Engineer: The surface this binder covers on Regulator of sigma D, from Alteromonadales, is mostly helical, with hydrophobic side chains set among many acidic ones.

The target sequence is: MLSQLEQAQQKWGGSHSVIDAWLAERQELLVLYYKVAGCSPTRNGKALPEQVDIQSFCQILMDYLSAGHFEIYDNIVEACQEKGPESAKLAQSLYPRITDTTDTALDFNDKYAEVNQETQELADFDNDLSVLGETLELRFQLEDELIDNLYSNHTE

The starting minibinder, 67 residues long, is: DEREKLLRQIEKFSKYFIKTLDSLFEEYIEVKENGDGNSEEAKEIKKLIEYYSKKFGNFLEKYEKIL

The predicted pose of the binder on its target:
């Protein structure tokens, strides 16, 4: 059981429906990540993840990225600024670090989301997925710090 | 530079939203033309169109603020 993700949803999700939906998208993204990665042993035996599963993963990846960039981060940063200067400083430090992870995910989507008419070669897929996974892990850690900053009890 | 990276990101998100909505509109029209415009399938596609239209609106609002 992914207790850290479940704890974040329990802690933050009950009073903020937009954050609830966003964290639910993160959970589905992780499920699909492991589904396309879980076929890795079969790649030694020639089987690759189904293209429909790759496309579904890319769809939820883009949904998650866009929700963060265009619905969540600015609202959290603004709320942190209203809490006081310490909260504002942390949010301003975290925001660019989160957005620095975006290009790797967008490049992955560009390469794999529309693989139906071109000569496709999935030889790089395992490596690209591994790099993306590390990037997303960092992004999720930073996002959790941003969420914790918003909901932590500050004396200010 | 940082502005060029931002514009590339905006371009990629825009392409994603436009392609997603275009595909959903095509699917919706096909379902409606097959004579079952109030089916559960048509209702589900309409909900997805509304969902992505709202996301696209949020994207456009932020892009306008960046300029």
């Amino acid at each position: 059981m992914l207790s850290q993700l479940e704890q974040a949803q329990q802690k933050w999700g009950g009073s903020h429906s937009v954050i609830d939906a966003w964290l639910a998208e993160r959970q589905e993204l992780l499920v699909l990540y492991y589904k396309v990665a879980g076929c890795s042993p079969t790649r030694n035996g020639k089987a690759l993840p189904e293209q429909v599963d790759i496309q579904s993963f890319c769809q939820i990846l883009m949904d998650y990225l866009s929700a963060g960039h265009f619905e969540i981060y600015d609202n959290i940063v603004e709320a942190c600024q209203e809490k006081g200067p310490e909260s504002a400083k942390l949010a301003q430090s975290l925001y660019p670090r989160i957005t620095d992870t975006t290009d790797t995910a967008l490049d992955f989507n560009d390469k794999y989301a529309e693989v139906n008419q071109e000569t496709q070669e999935l030889a790089d897929f395992d490596n690209d997925l591994s790099v993306l996974g590390e990037t997303l892990e960092l992004r999720f850690q930073l996002e959790d710090e941003l969420i914790d900053n918003l909901y932590s009890n500050h004396t200010e | 530079d940082e502005r060029e990276k931002l514009l590339r990101q905006i371009e990629k998100f825009s392409k994603y939203f436009i392609k997603t909505l275009d595909s959903l509109f095509e699917e919706y029209i096909e379902v409606k033309e097959n004579g079952d415009g109030n089916s559960e399938e048509a209702k589900e596609i309409k909900k997805l169109i509304e969902y992505y239209s709202k996301k696209f609106g949020n994207f456009l609002e932020k892009y306008e603020k960046i300029l």

How do they meet?

Analyst: The structures and all effects on binding come from a model's assessment of the interface, not from measurement. On the binder's first helix, Phe13 lies against target Met62, Leu65, Ser66, Phe70 and Leu106, among others. Its second helix also covers Phe70 and reaches target Asp63, Glu71 and Asp74. Each design is compared with the template, the best design so far.

Engineer: What do K5R, Q9W and F59M do?

Analyst: Together they are predicted to stabilize the complex, and this becomes the template. On the first helix, Trp9 keeps glutamine's hydrogen bond to target Asp103 and extends its broad ring to His69 and Thr99, while Arg5 gains a salt bridge to target Asp100. Met59, on the second helix, still touches target Phe70. The added coverage may help, but no substitution can be credited alone.

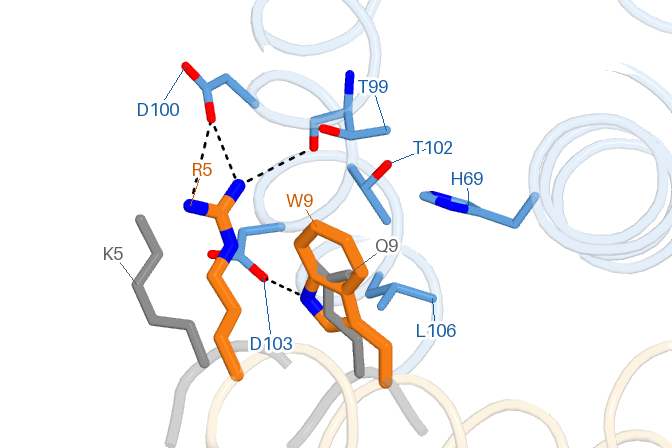
Q9W and K5R are shown near target His69, Thr99, Asp100 and Asp103, with old side chains gray, new ones orange and target residues blue. Each close-up shows one of several predicted models, with close polar atoms joined by dashes; the text follows the consensus of the predictions, so the two can differ.

Engineer: How about K19R?

Analyst: It scores level with the template, which stays. Arginine keeps this first-helix position's salt bridge to Glu114, in a target loop, and adds packing there without evident benefit.

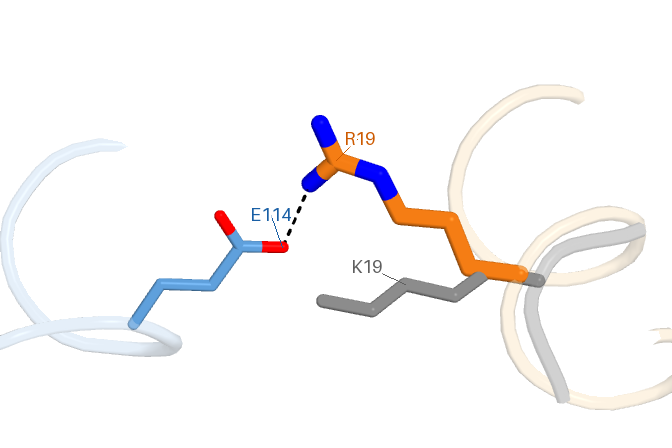
K19R is shown beside target Glu114.

Engineer: And K62T?

Analyst: It ranks about the same and is not kept. Threonine still touches target Phe70 from the second helix, but gives up lysine's salt bridge to Asp74 and hydrogen bonds to Tyr95 and the His69 backbone. Those polar contacts apparently add little overall.

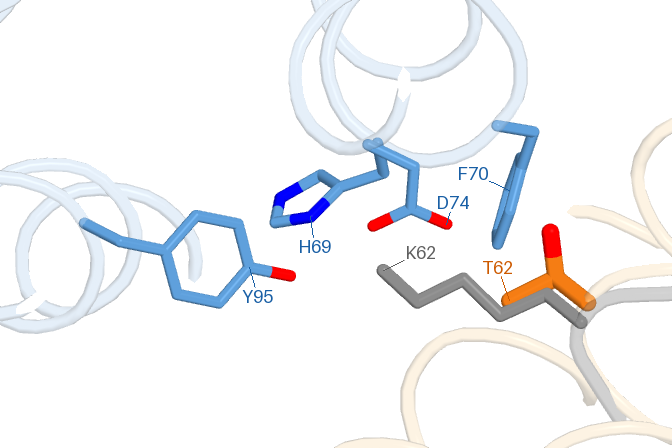
K62T is shown with target His69, Phe70, Asp74 and Tyr95.

Engineer: What happens with R5L, F13L and K65L?

Analyst: The design scores far below the template. The smaller Leu13 retains target Ser66, Phe70 and Leu106 but loses Met62, Leu65 and His69. Leu5 cannot form the bridge to target Asp100, and binder position 65 has no lasting contact either way. Poorer filling and lost charge pairing could both contribute.

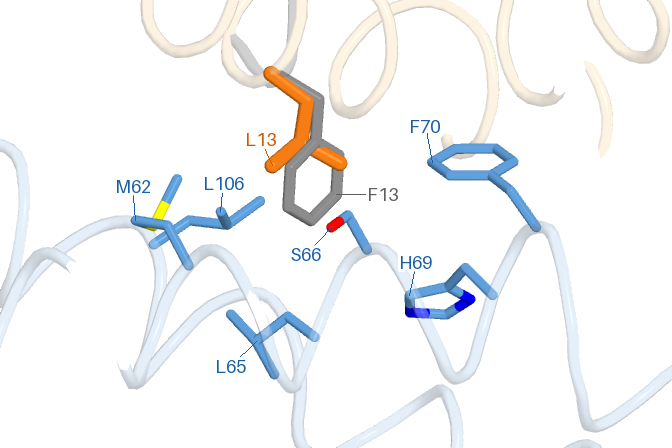
F13L is shown among target Met62, Leu65, Ser66, His69, Phe70 and Leu106.

Engineer: What about F13G, Y51F and K65A?

Analyst: They rank far worse. The binder cannot be placed reliably, so its new contacts are unknown. Glycine removes the central ring and tends to loosen helices, while Phe51 lacks the hydroxyl that bonds to target Glu25. Either could matter.

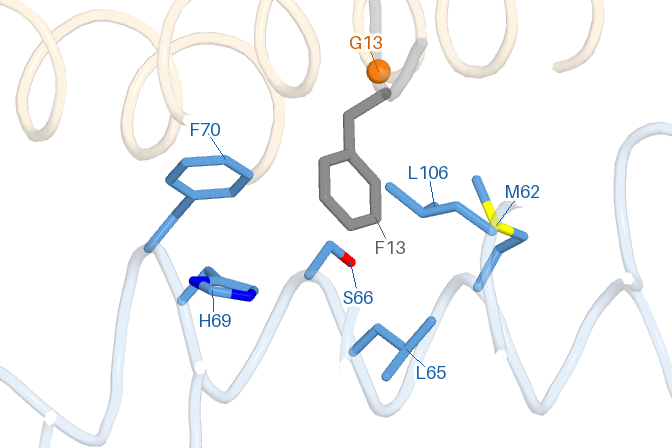
F13G is laid onto the template's pose near target Met62, Leu65, Phe70 and Leu106.

Engineer: How do R5Y, Y16I and Y52F fare?

Analyst: They are predicted to destabilize the complex greatly. Ile16, on the first helix, still touches target Met62 but loses tyrosine's hydrogen bonds to Gln59 and Asp63. Phe52 also loses its bond to Asp63, and Tyr5 loses the bridge to target Asp100. Binder Thr20 and Tyr51 pick up bonds to Gln59 and Asp63, evidently without compensating.

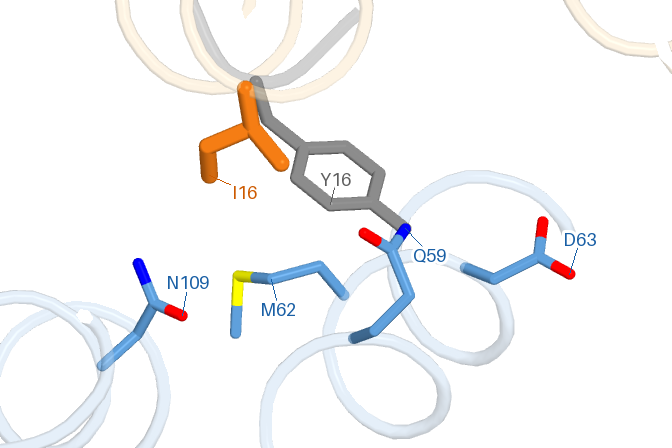
Y16I is shown with target Gln59, Met62, Asp63 and Asn109.

Engineer: What does K62F do?

Analyst: It scores above the template and replaces it. Like threonine, phenylalanine gives up lysine's polar contacts and keeps target Phe70. Since threonine makes no difference, the gain plausibly comes from a larger nonpolar face against that ring.

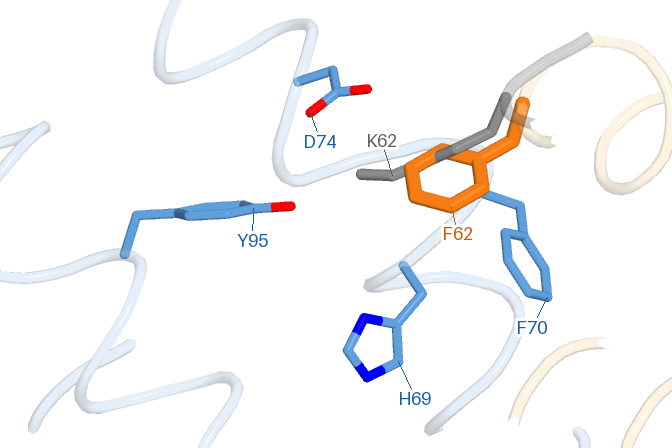
K62F is shown with target His69, Phe70, Asp74 and Tyr95.

Engineer: And R5Y, Y16E and F62Y?

Analyst: That design ranks far worse, with no dependable binding position. Glu16 would put a negative charge near target Asp63 and remove the ring against Met62, while Tyr5 forfeits the charge that pairs with target Asp100. These are possible causes, and the effect of binder Tyr62 cannot be separated.

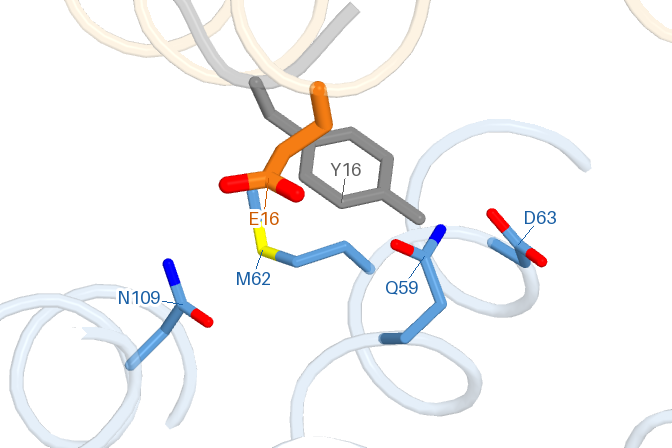
Y16E is shown with target Gln59, Met62, Asp63 and Asn109.

Engineer: What comes of K12R, N58F and Y63F?

Analyst: They rank better, and all are carried forward. Arg12 preserves the first helix's salt bridges to target Asp107 and Asp110. On the second helix, Phe58 rests against target Glu71 as asparagine does, and Phe63 reaches target Phe70, where tyrosine makes no consistent contact. Fuller burial of Phe70 may help, though no design isolates it.

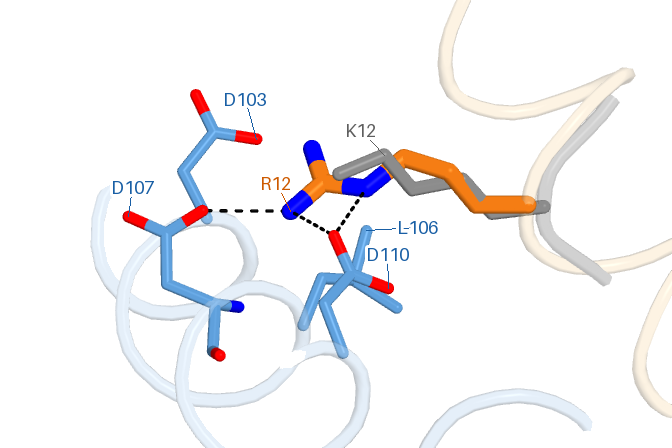
K12R is shown with target Asp103, Leu106, Asp107 and Asp110.

Engineer: How does T20S compare?

Analyst: It scores below the template. Both side chains only graze target Gln59 from the first helix. Binder Tyr16 loses a hydrogen bond to Gln59 and binder Lys55 shifts its contacts, but these changes do not clearly explain the result.

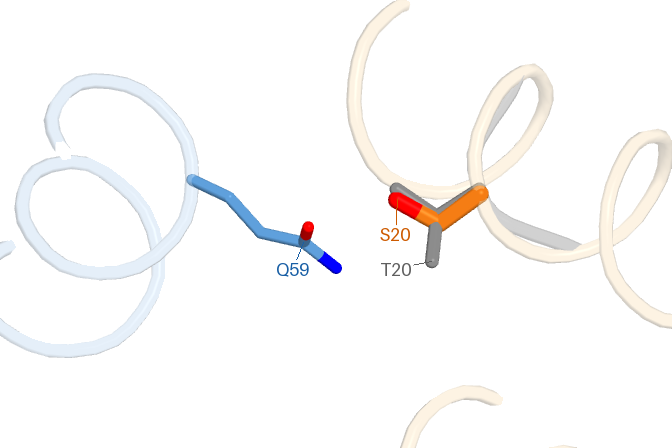
T20S is shown beside target Gln59.

Engineer: What about F25K, E26K and D36K?

Analyst: Predicted stability is about unchanged, so the template stays. These positions, in the first helix and a loop, do not engage the target before or after. Positive charge away from the interface seems to offer little, despite the acidic target surface.

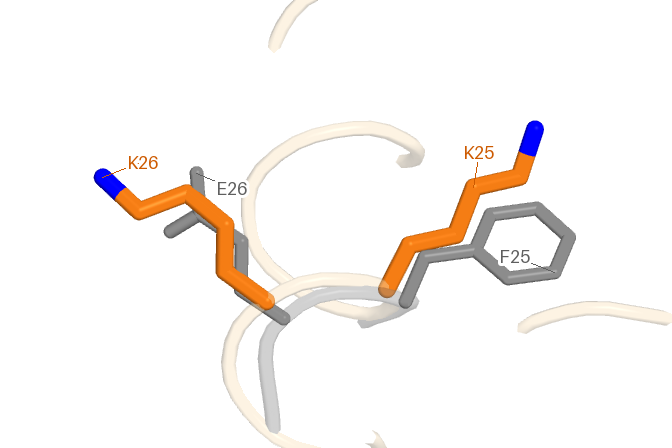
F25K and E26K are shown with no target residue close enough to draw.

Engineer: And K19N, T20S and K55R?

Analyst: The combination ranks worse. Asn19 loses the salt bridge to target Glu114, and Ser20 makes no regular contact. Arg55, on the second helix, keeps the bridge to target Glu71 but moves its packing to Ser66 and Ala67. T20S is unfavorable alone and could account for the drop.

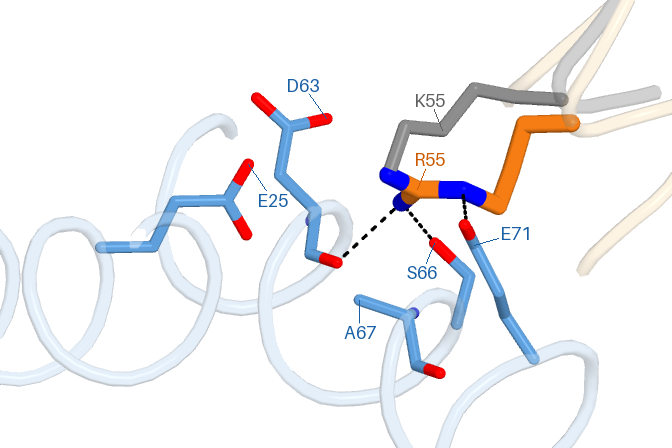
K55R is shown with target Glu25, Asp63, Ser66, Ala67 and Glu71.

Engineer: What do R12H, F13L and F63E give?

Analyst: A large predicted destabilization, with the binder's placement uncertain. Mostly neutral histidine is a poor partner for target Asp107 and Asp110, leucine shrinks the central side chain, and glutamate would bring charge beside target Phe70. Any of these could contribute.

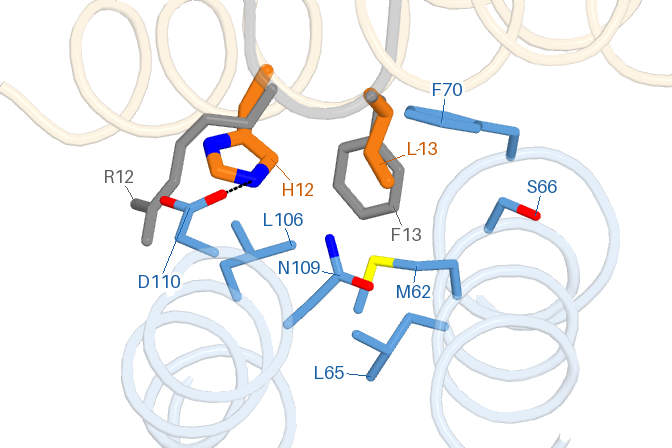
F13L and R12H are shown near target Met62, Phe70, Leu106 and Asp110.

Engineer: How about D1S, E26K and K55R?

Analyst: This design scores below the template. Ser1 and Lys26 stay clear of the target. Arg55 bridges target Glu25 as well as Glu71 and touches Ser66 and Ala67, yet binder Tyr16 loses a hydrogen bond to target Gln59. That loss appears in both Arg55 designs, so the bulkier residue may disturb the fit, although it is never tested alone.

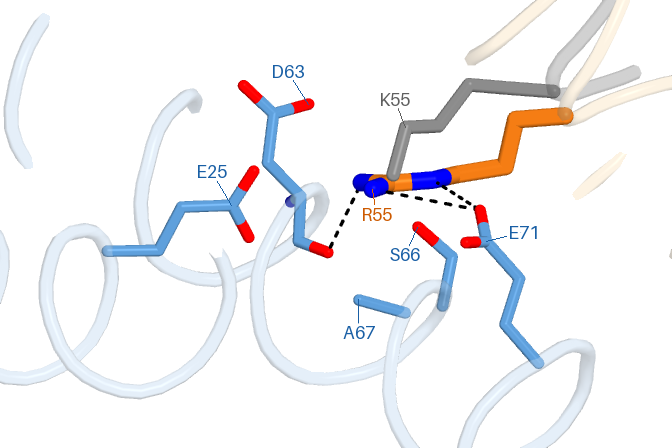
K55R is shown among target Glu25, Asp63, Ser66, Ala67 and Glu71.

Engineer: What does K19N do by itself?

Analyst: It ranks about level, and the template stays. Asparagine only brushes target Glu114, so the lost salt bridge looks dispensable. This points to T20S or K55R as the cause of the drop when they accompany K19N.

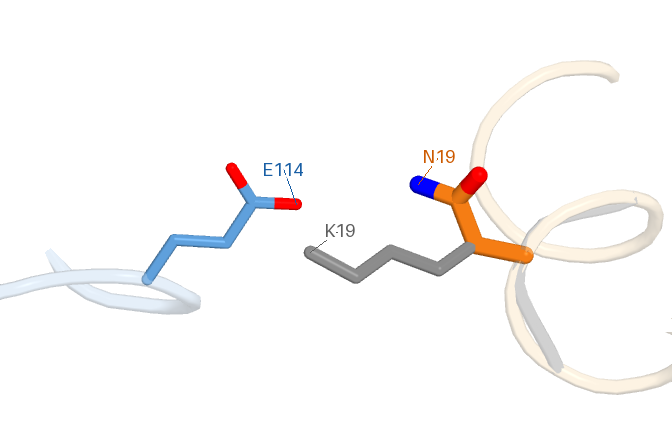
K19N is shown beside target Glu114.

Engineer: And F13E, Y51H and F58Y?

Analyst: They score far below the template and yield no trustworthy arrangement of the complex. Glu13 would push a charge among target Met62, Leu65, Phe70 and Leu106, which is probably costly. His51 and Tyr58 could also alter the contacts with target Glu25 and Glu71.

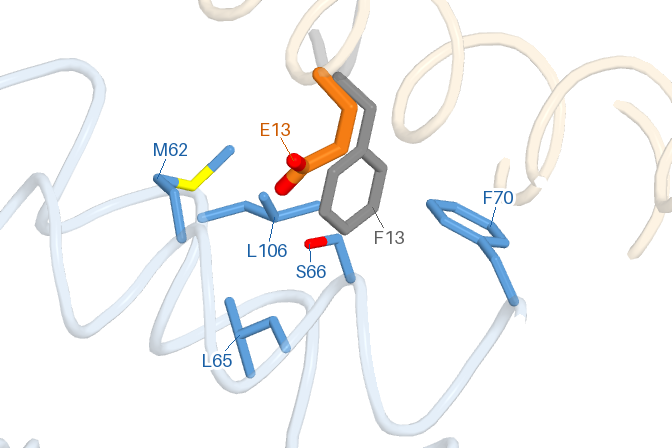
F13E is laid onto the template's pose near target Met62, Leu65, Ser66, Phe70 and Leu106.

Engineer: What happens with W9L, F62Y and F63V?

Analyst: They are predicted to destabilize the complex. Leu9 keeps only target Thr102, losing tryptophan's wider packing and its bond to Asp103. Val63 no longer reaches target Phe70. Tyr62 gains a hydrogen bond to target Tyr95, but the smaller residues' lost coverage probably outweighs it.

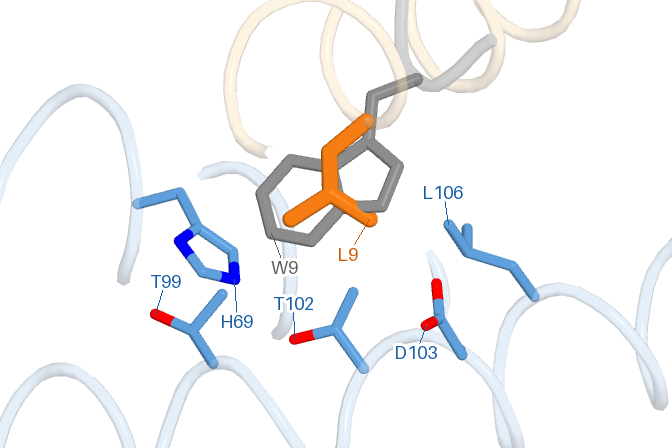
W9L is shown with target His69, Thr99, Thr102, Asp103 and Leu106.

Engineer: Which design is best overall?

Analyst: The one carrying K5R, Q9W, K12R, N58F, F59M, K62F and Y63F. It ranks far better than the start, and its interface is confidently predicted.

Its sequence is: DERERLLRWIERFSKYFIKTLDSLFEEYIEVKENGDGNSEEAKEIKKLIEYYSKKFGFMLEFFEKIL

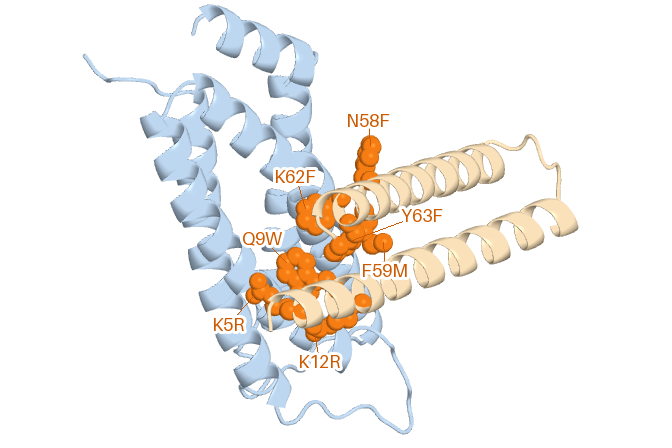
The final complex is shown with the target pale blue, the binder pale orange and side chains that differ from the start as orange spheres.

Engineer: So what does this target want from a binder?

Analyst: The predictions favor large aromatic residues along the first helix: Trp9 across target His69, Thr99 and Thr102, Phe13 in the hydrophobic center, and Tyr16 bonding to target Gln59 and Asp63, joined by Tyr52 from the second helix. Around target Phe70, they favor the binder's nonpolar Met59, Phe62 and Phe63, with the clearest evidence for Phe62. Arg5 and Arg12 supply positive partners for the target's aspartates, while position 19 is tolerant.

They disfavor serine at binder position 20. Judging from combined substitutions only, they also disfavor shrinking positions 9, 13, 16 or 63, placing acids at 13, 16 or 63, removing the charge at 5, and using arginine at 55. Additional polar contacts do not by themselves mean stronger predicted binding.